# Binder substitutions at the interface with a DjlA N-terminal domain-containing protein

The target was the co-chaperone DjlA N-terminal domain-containing protein from Chitinophagaceae.

Target sequence: MRSFYNQATPTLTPIAPFSYVPSNEHAAWFAIAYTIACINGDISEEARKTFCKLITSKSFFSGHQTLDYFFELKKISDLLPPKEIIRAAARLINPENAPTLFCIIVEILLTKGYLTRKEENLLDYLSLRLALDDNLTDKITEVLLIKNKGNWIS

Starting minibinder sequence: RRRRRRRYFRELFEDLNEDEIDFLIYFAKYLMERYFRRNRDGDFDDDDGDDGSEFLEFLRFLAANDGNDRAYDALAAL

Folding the sequences together gives this model.
Amino acid sequence: MRSFYNQATPTLTPIAPFSYVPSNEHAAWFAIAYTIACINGDISEEARKTFCKLITSKSFFSGHQTLDYFFELKKISDLLPPKEIIRAAARLINPENAPTLFCIIVEILLTKGYLTRKEENLLDYLSLRLALDDNLTDKITEVLLIKNKGNWIS
Amino acid sequence: RRRRRRRYFRELFEDLNEDEIDFLIYFAKYLMERYFRRNRDGDFDDDDGDDGSEFLEFLRFLAANDGNDRAYDALAAL
């Protein structure tokens, strides 16, 4: 995002501490889901469809301006590594919604039928920051792997 | 406000890569499809600040300025 920045600025490094706080819980959901979905660079067409369906469903995003959430995230995406974005955003997630968010993210990632090592690592980190029980997240992942298994593995 | 939105979109467009643009176009298509379904069912949720109107302006910007065929197709589906 900030192609204007030079890596070796002379004496005045960027002064802004990476103090990122999403504007609300829905912005936090968007930030976490998008950050994890993009960890391998590209988002496949099926993952985009699943993302849009799950994030913008009536139950979670009705009446929200998610274009603003995208650009809010875009402003800091080049300044913070994915784990820092997840750590900051997870603080705004209502604990009662945390298992749902985890399910949504795993479902988006599993549209291709498998998880990459990077994705597994980010999901483990997300589970930690959402204070989710490992038994629960293991069950969610196993069920969604079964649901999304195709004829070909990878 | 509309005029500031168009200048704002131009500034943001210069920072977006193709993957980000493709994502936003698909996101817009999904929101428009839901908007049509909701209106056909008699739920006239036309409130200002709704995702649909901002994404529609974004699609129009891409079609006019980037020549994006997917943005044209998304607008034509309306």
């Amino acid at each position: 995002m900030r192609s204007f920045y030079n890596q070796a600025t002379p004496t005045l490094t960027p002064i802004a501490p990476f103090s990122y706080v999403p504007s609300n819980e829905h912005a936090a959901w968007f930030a976490i889901a998008y950050t994890i979905a993009c960890i391998n660079g590209d988002i496949s067409e099926e993952a985009r469809k699943t993302f849009c369906k799950l994030i913008t469903s009536k139950s979670f995003f009705s009446g929200h301006q998610t274009l603003d959430y995208f650009f809010e995230l875009k402003k800091i995406s080049d300044l913070l590594p994915p784990k820092e974005i997840i750590r900051a955003a997870a603080r705004l997630i209502n604990p009662e919604n945390a298992p749902t968010l985890f399910c949504i993210i795993v479902e988006i990632l599993l549209t291709k039928g498998y998880l990459t090592r990077k994705e597994e690592n980010l999901l483990d980190y997300l589970s930690l920051r959402l204070a989710l029980d490992d038994n629960l997240t293991d069950k969610i992942t196993e069920v969604l792997l079964i649901k999304n298994k195709g004829n070909w593995i990878s | 406000r509309r005029r500031r939105r168009r200048r704002y979109f131009r500034e943001l467009f210069e920072d977006l890569n193709e993957d980000e643009i493709d994502f936003l176009i698909y996101f817009a298509k999904y929101l428009m499809e839901r908007y049509f379904r909701r209106n056909r069912d008699g739920d006239f949720d036309d409130d200002d600040g709704d995702d649909g109107s901002e994404f529609l302006e974004f699609l129009r910007f891409l079609a006019a300025n980037d020549g994006n065929d997917r943005a044209y197709d998304a607008l034509a589906a309306l």

All structures and binding changes were predicted by computation, and none was checked by measurement.

## Helix 2 and its neighbors

The E20->I + Y26->W + D51->P mutant was predicted to bind worse than the starting design, which remained the incumbent. Binder E20 had formed a salt bridge with target K74, Y26 had rested against target R48, and loop residue D51 had hydrogen-bonded to target T66. The mutant could not be placed reliably. Isoleucine and proline cannot make those polar interactions, a plausible cause.

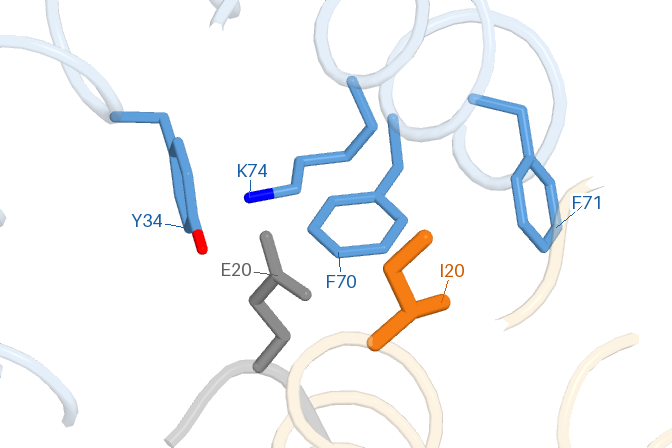
E20->I near target Y34, F70, F71 and K74, with the old side chain gray, the new one orange and target residues blue. In every panel, a dashed line is a polar contact in that particular model; the discussion ignores those that don't recur across predictions.

Under Y8->H + L31->E, predicted affinity held steady, and the incumbent stayed. Binder position 8, in helix 1, made no stable contact with either side chain. E31 kept the leucine's contact with target T56 and added a hydrogen bond to target T66, without evident benefit.

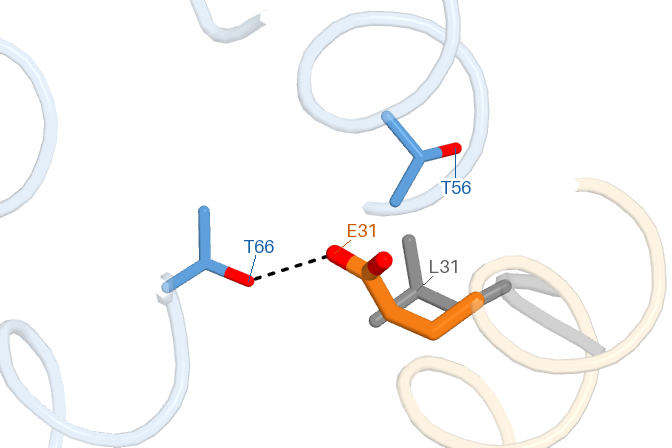
L31->E with target T56 and T66.

The computed outcome for F23->R + Y30->A was a loss against the incumbent, and the mutant was dropped. Binder F23 had sat among target F30, Y34, R48, F51 and F70, while binder Y30 had covered target C52 and K53. No dependable complex emerged, perhaps because a charged arginine suited the largely aromatic pocket poorly.

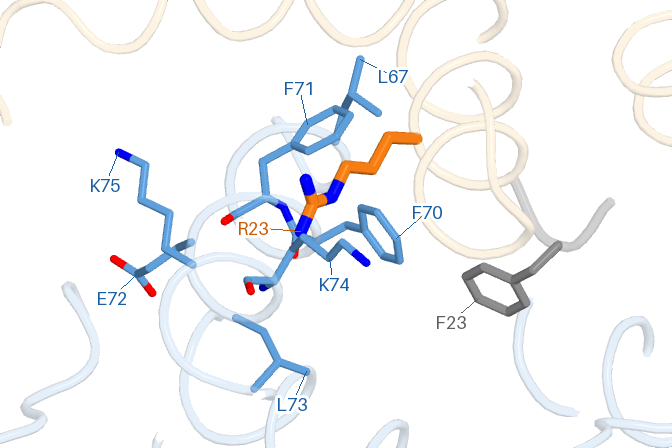
F23->R, with the mutant laid onto the earlier design's pose, near target L67, F70, F71 and K74.

As a result of F27->L + L31->T + E54->Q, predicted affinity was gained, and this mutant became the incumbent. Binder L27 kept the phenylalanine's contacts with target F30, C52 and T66, while the shorter T31 only grazed target T56. In helix 3, Q54 replaced a like-charge approach to target D68 with a hydrogen bond. Relief of that repulsion may have helped, although no substitution was tested alone.

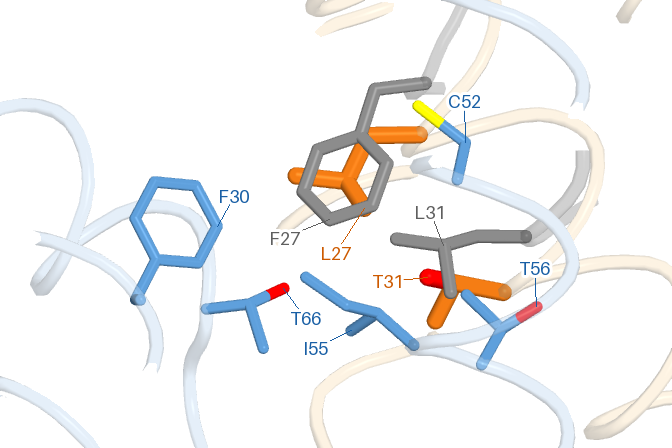
F27->L + L31->T with target F30, C52, T56 and T66.

## Helix 1, the loop and the central contacts

The F13->V + D51->E mutant was predicted to bind better than the incumbent and replaced it. Binder position 13 lost its contact with target F71, which Y8 now reached. The longer E51 exchanged hydrogen bonds to target T66 for ones to the backbone of target G63 and H64. These did not persist in later models, so the source of the gain was uncertain.

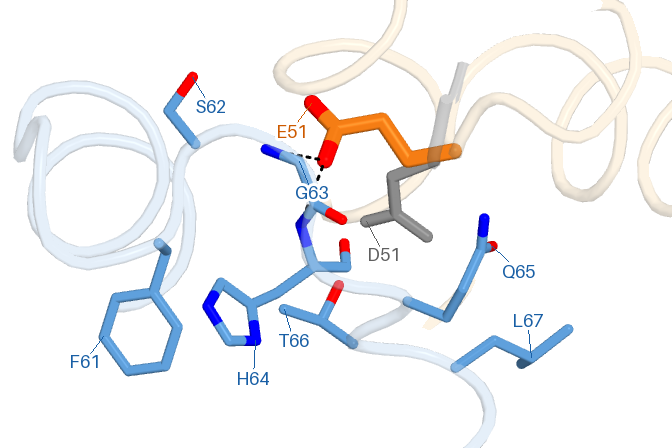
D51->E beside the target stretch from F61 to L67.

Under F23->Q + L27->Y, modelled affinity fell sharply, and the incumbent stood. Binder F23 had filled the aromatic pocket, and L27 had lain against target C52 and T66. The mutant had no credible bound arrangement. Both substitutions brought polar groups into a mostly nonpolar patch, which probably disfavored burial.

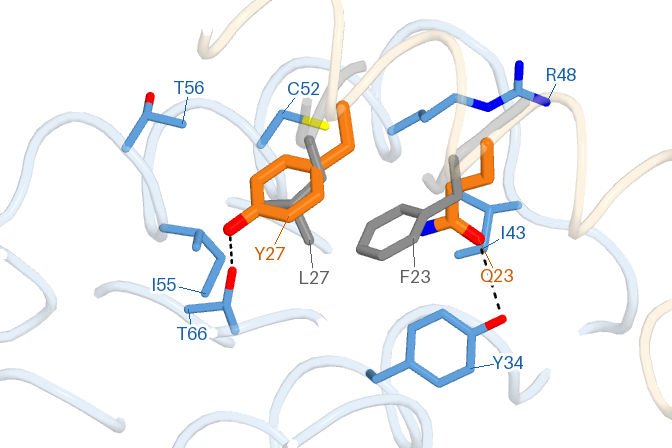
F23->Q + L27->Y with target Y34, I43, R48, C52 and T66.

The predicted outcome for D19->S + E20->I was a large loss, and neither substitution was kept. Binder D19, although close to the like-charged target D42, had formed a salt bridge with target R48, as E20 had with target K74. Removing both ion pairs may explain why the mutant could not be positioned reliably.

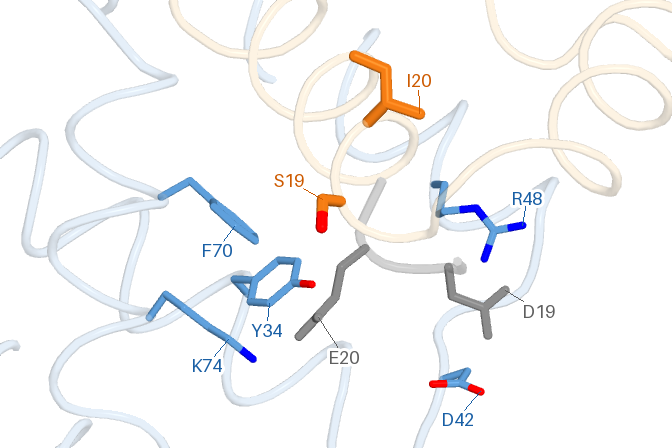
D19->S + E20->I, with the mutant laid onto the earlier design's pose, near target Y34, D42, R48, F70 and K74.

As a result of L12->Q + D19->N, computed affinity rose, giving a new incumbent. Binder Q12 still touched target F71 but no longer target F70. N19 gave up the salt bridge to target R48, shed the repulsion from target D42 and hydrogen-bonded to the backbone of target I43, which binder F23 now also contacted. A neutral amide thus appeared to suit this acidic edge.

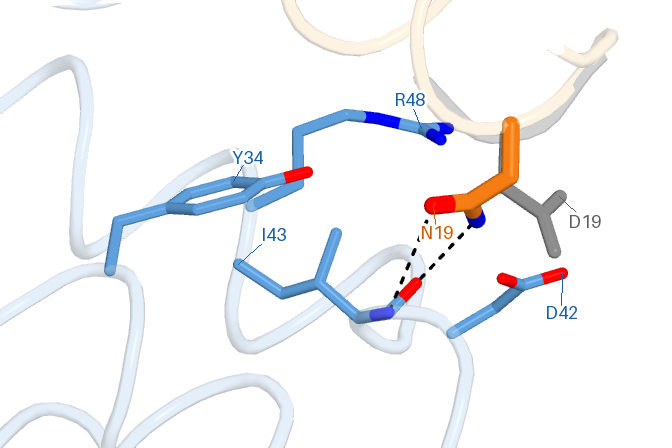
D19->N with target Y34, D42, I43 and R48.

The E20->Y + D22->L + L27->F mutant was predicted to bind far worse than the incumbent and was discarded. Binder E20 had paired with target K74, D22 had skimmed target R48, and L27 had contacted target F30, C52 and T66. No trustworthy complex resulted. Because the starting design had accommodated F27, the missing salt bridge was a likelier cause.

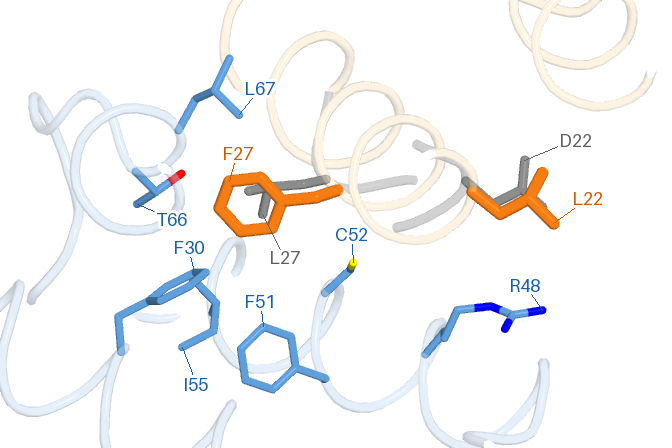
D22->L + L27->F with target F30, R48, C52 and T66.

Under Q12->M + L24->F, expected affinity dropped steeply, leaving the incumbent in place. Binder Q12 had touched target F71, and L24 had nestled against target L67, F70 and F71. The mutant's placement was unresolved. Position 12 had already accepted both leucine and glutamine, which suggested that the ring at 24 was too bulky.

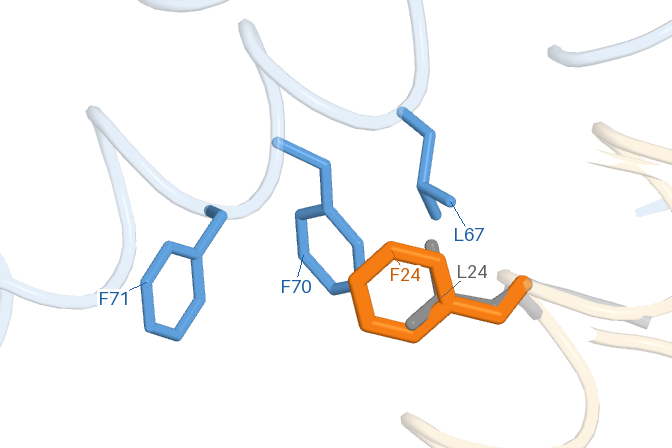
L24->F with target L67, F70 and F71.

## The rim of the interface and helix 3

The predicted outcome for Y30->D + R70->K was a gain, and the mutant took over as incumbent. Binder Y30 had covered target C52, K53 and T56, whereas D30 only brushed C52 and T56. Binder Y26 gained contact with target C52, and R34 with target S57. Binder position 70, in helix 4, made no stable contact before or after. A smaller residue at 30 may have let its neighbors settle closer.

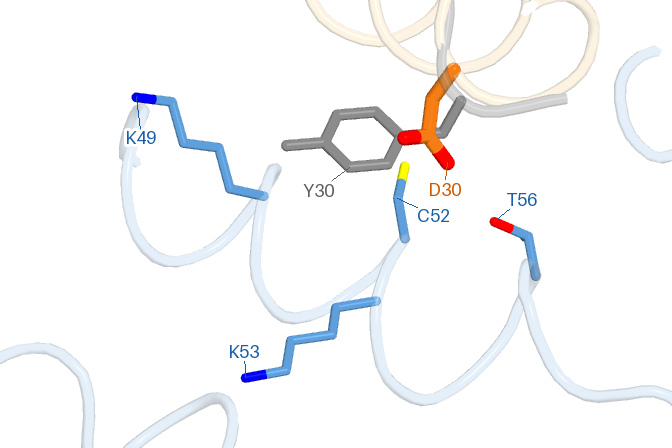
Y30->D with target K49, C52, K53 and T56.

As a result of G49->R + E51->V, predicted affinity was neither gained nor lost, so the incumbent remained. Binder loop position 49 still had no lasting contact, and V51 met target G63 where E51 had grazed target Q65. Binder Q54 switched its hydrogen bond from target D68 to Q65, suggesting that its exact partner mattered little.

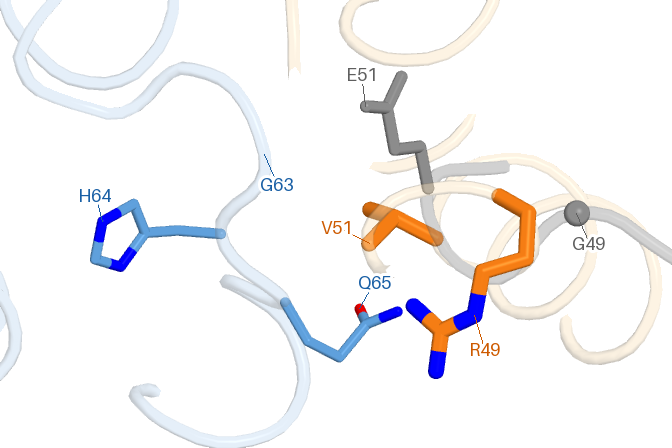
G49->R + E51->V with target G63, H64 and Q65.

The Q12->L + N19->L mutant looked like a far worse binder than the incumbent in the prediction and was set aside. Binder L12 retained contact with target F71, but L19 could not hydrogen-bond to the backbone of target I43. Binder Y8 also lost its hydrogen bond to target D68, and F9 its contact with target F71. Since earlier incumbents had carried L12, a nonpolar side chain beside target D42 was the more probable cause.

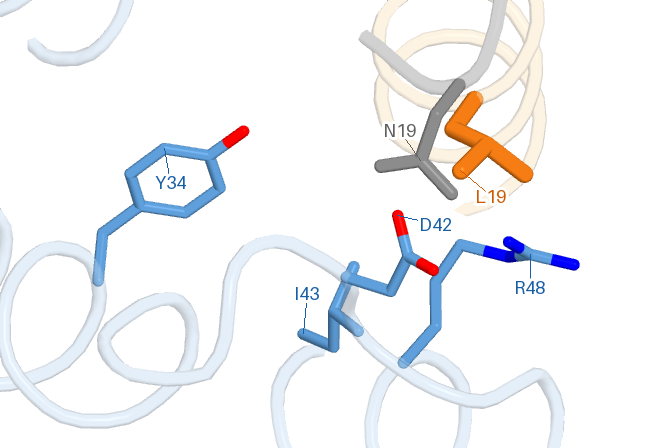
N19->L with target Y34, D42, I43 and R48.

Under D30->E + F55->P, modelled affinity was about unchanged, and the incumbent was retained. Binder E30 lay more fully against target C52 and T56, while P55 kept little of the phenylalanine's contact with target Q65 and L67. The effects may have offset each other, or both may have been small.

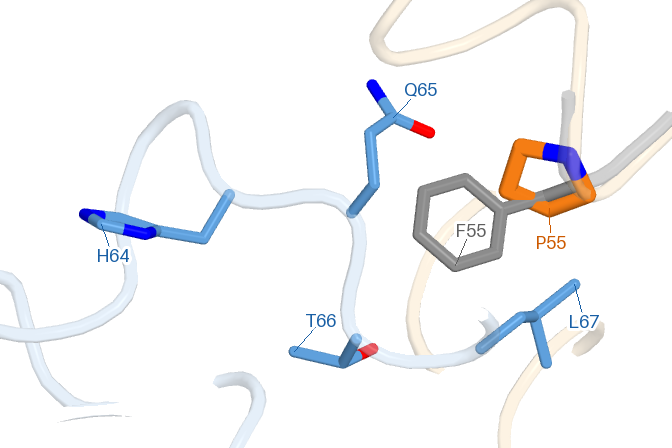
F55->P with target H64, Q65, T66 and L67.

The computed outcome for E51->V + Q54->Y + F55->S was a wash, and the mutant was not adopted. Binder V51 touched target G63 and H64, and Y54 preserved the glutamine's hydrogen bond to target D68. S55 had only slight contact with target L67, but binder L27 and A28 now reached that residue, possibly compensating for the lost ring.

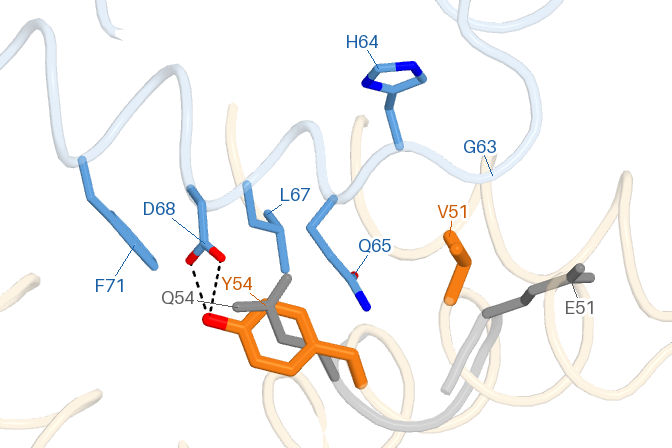
E51->V + Q54->Y with target G63, H64, Q65, L67 and D68.

As a result of Y8->W + E20->F + F58->M, predicted affinity was greatly reduced, and the incumbent held. Binder Y8 had hydrogen-bonded to target D68, E20 had paired with target K74, and F58 had leaned on target L67 and F71. As with every other replacement of E20, no reliable complex was obtained. This implicated the salt bridge, although E20 was never changed alone.

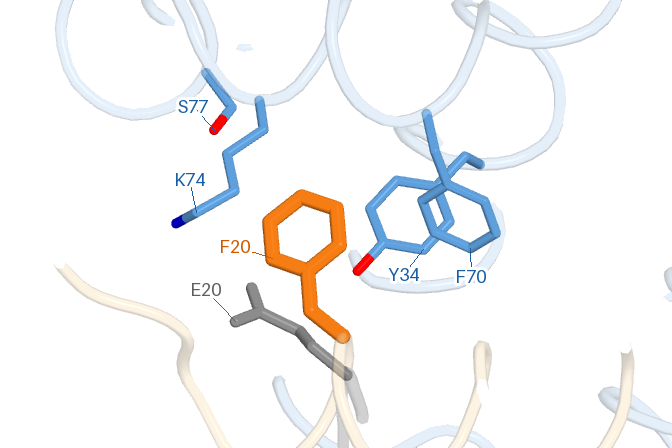
E20->F with target Y34, F70, K74 and S77.

The R60->E + N65->D mutant was predicted to bind about as well as the incumbent and was not carried forward. Neither helix 3 position had stable target contacts before or after, which probably made the added negative charge unimportant.

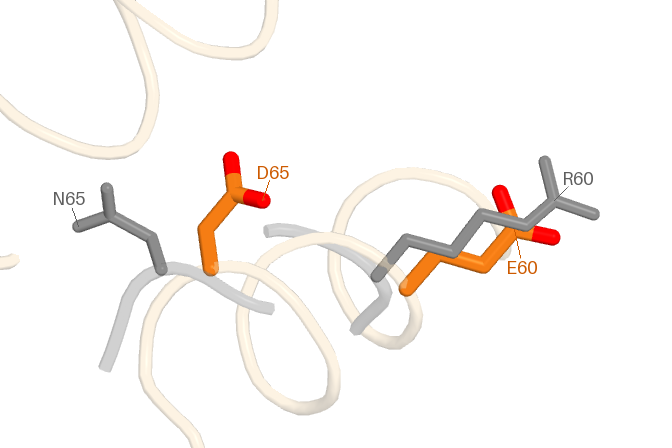
R60->E + N65->D, with no target residue close enough to be drawn.

## The interface as a whole

The best design was the incumbent established by Y30->D + R70->K. It also carried L12->Q, F13->V, D19->N, F27->L, L31->T, D51->E and E54->Q. Its interface was modelled with confidence, and it was predicted to bind far better than the starting design.

Final sequence: RRRRRRRYFREQVEDLNENEIDFLIYLAKDTMERYFRRNRDGDFDDDDGDEGSQFLEFLRFLAANDGNDKAYDALAAL

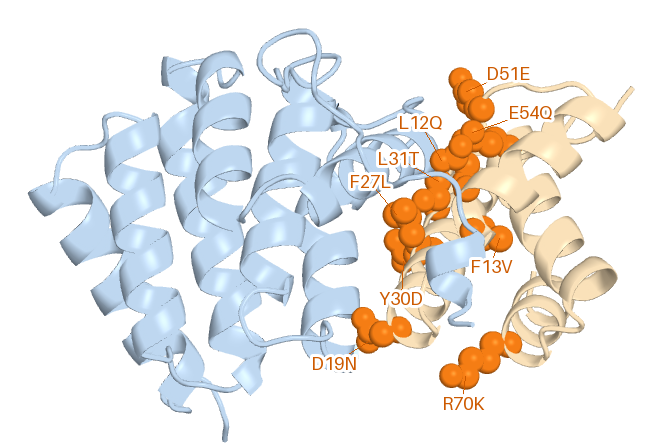
The whole final complex, with the target pale blue, the binder pale orange and side chains that differ from the start as orange spheres.

The predictions, all from combined substitutions, favored a nonpolar core on binder helix 2. This comprised phenylalanine at 23 in the target's F30, Y34, F51 and F70 pocket, leucine at 24 against target L67, F70 and F71, and leucine at 27 by target C52 and T66. Beside the core, they favored glutamate at 20 for target K74, asparagine at 19 for the target I43 backbone, and a neutral hydrogen-bonding residue at 54 near target D68. Binder Y8, F9 and F58 added aromatic cover over target F71, while positions 30, 31, 51 and 55 tolerated varied side chains.

The changes to avoid, on these predictions, were removing the acid at 20, placing a polar or charged residue at 23, enlarging 24 or putting leucine at 19. Carboxylates facing target D42 or D68 also appeared less favorable than the corresponding amides.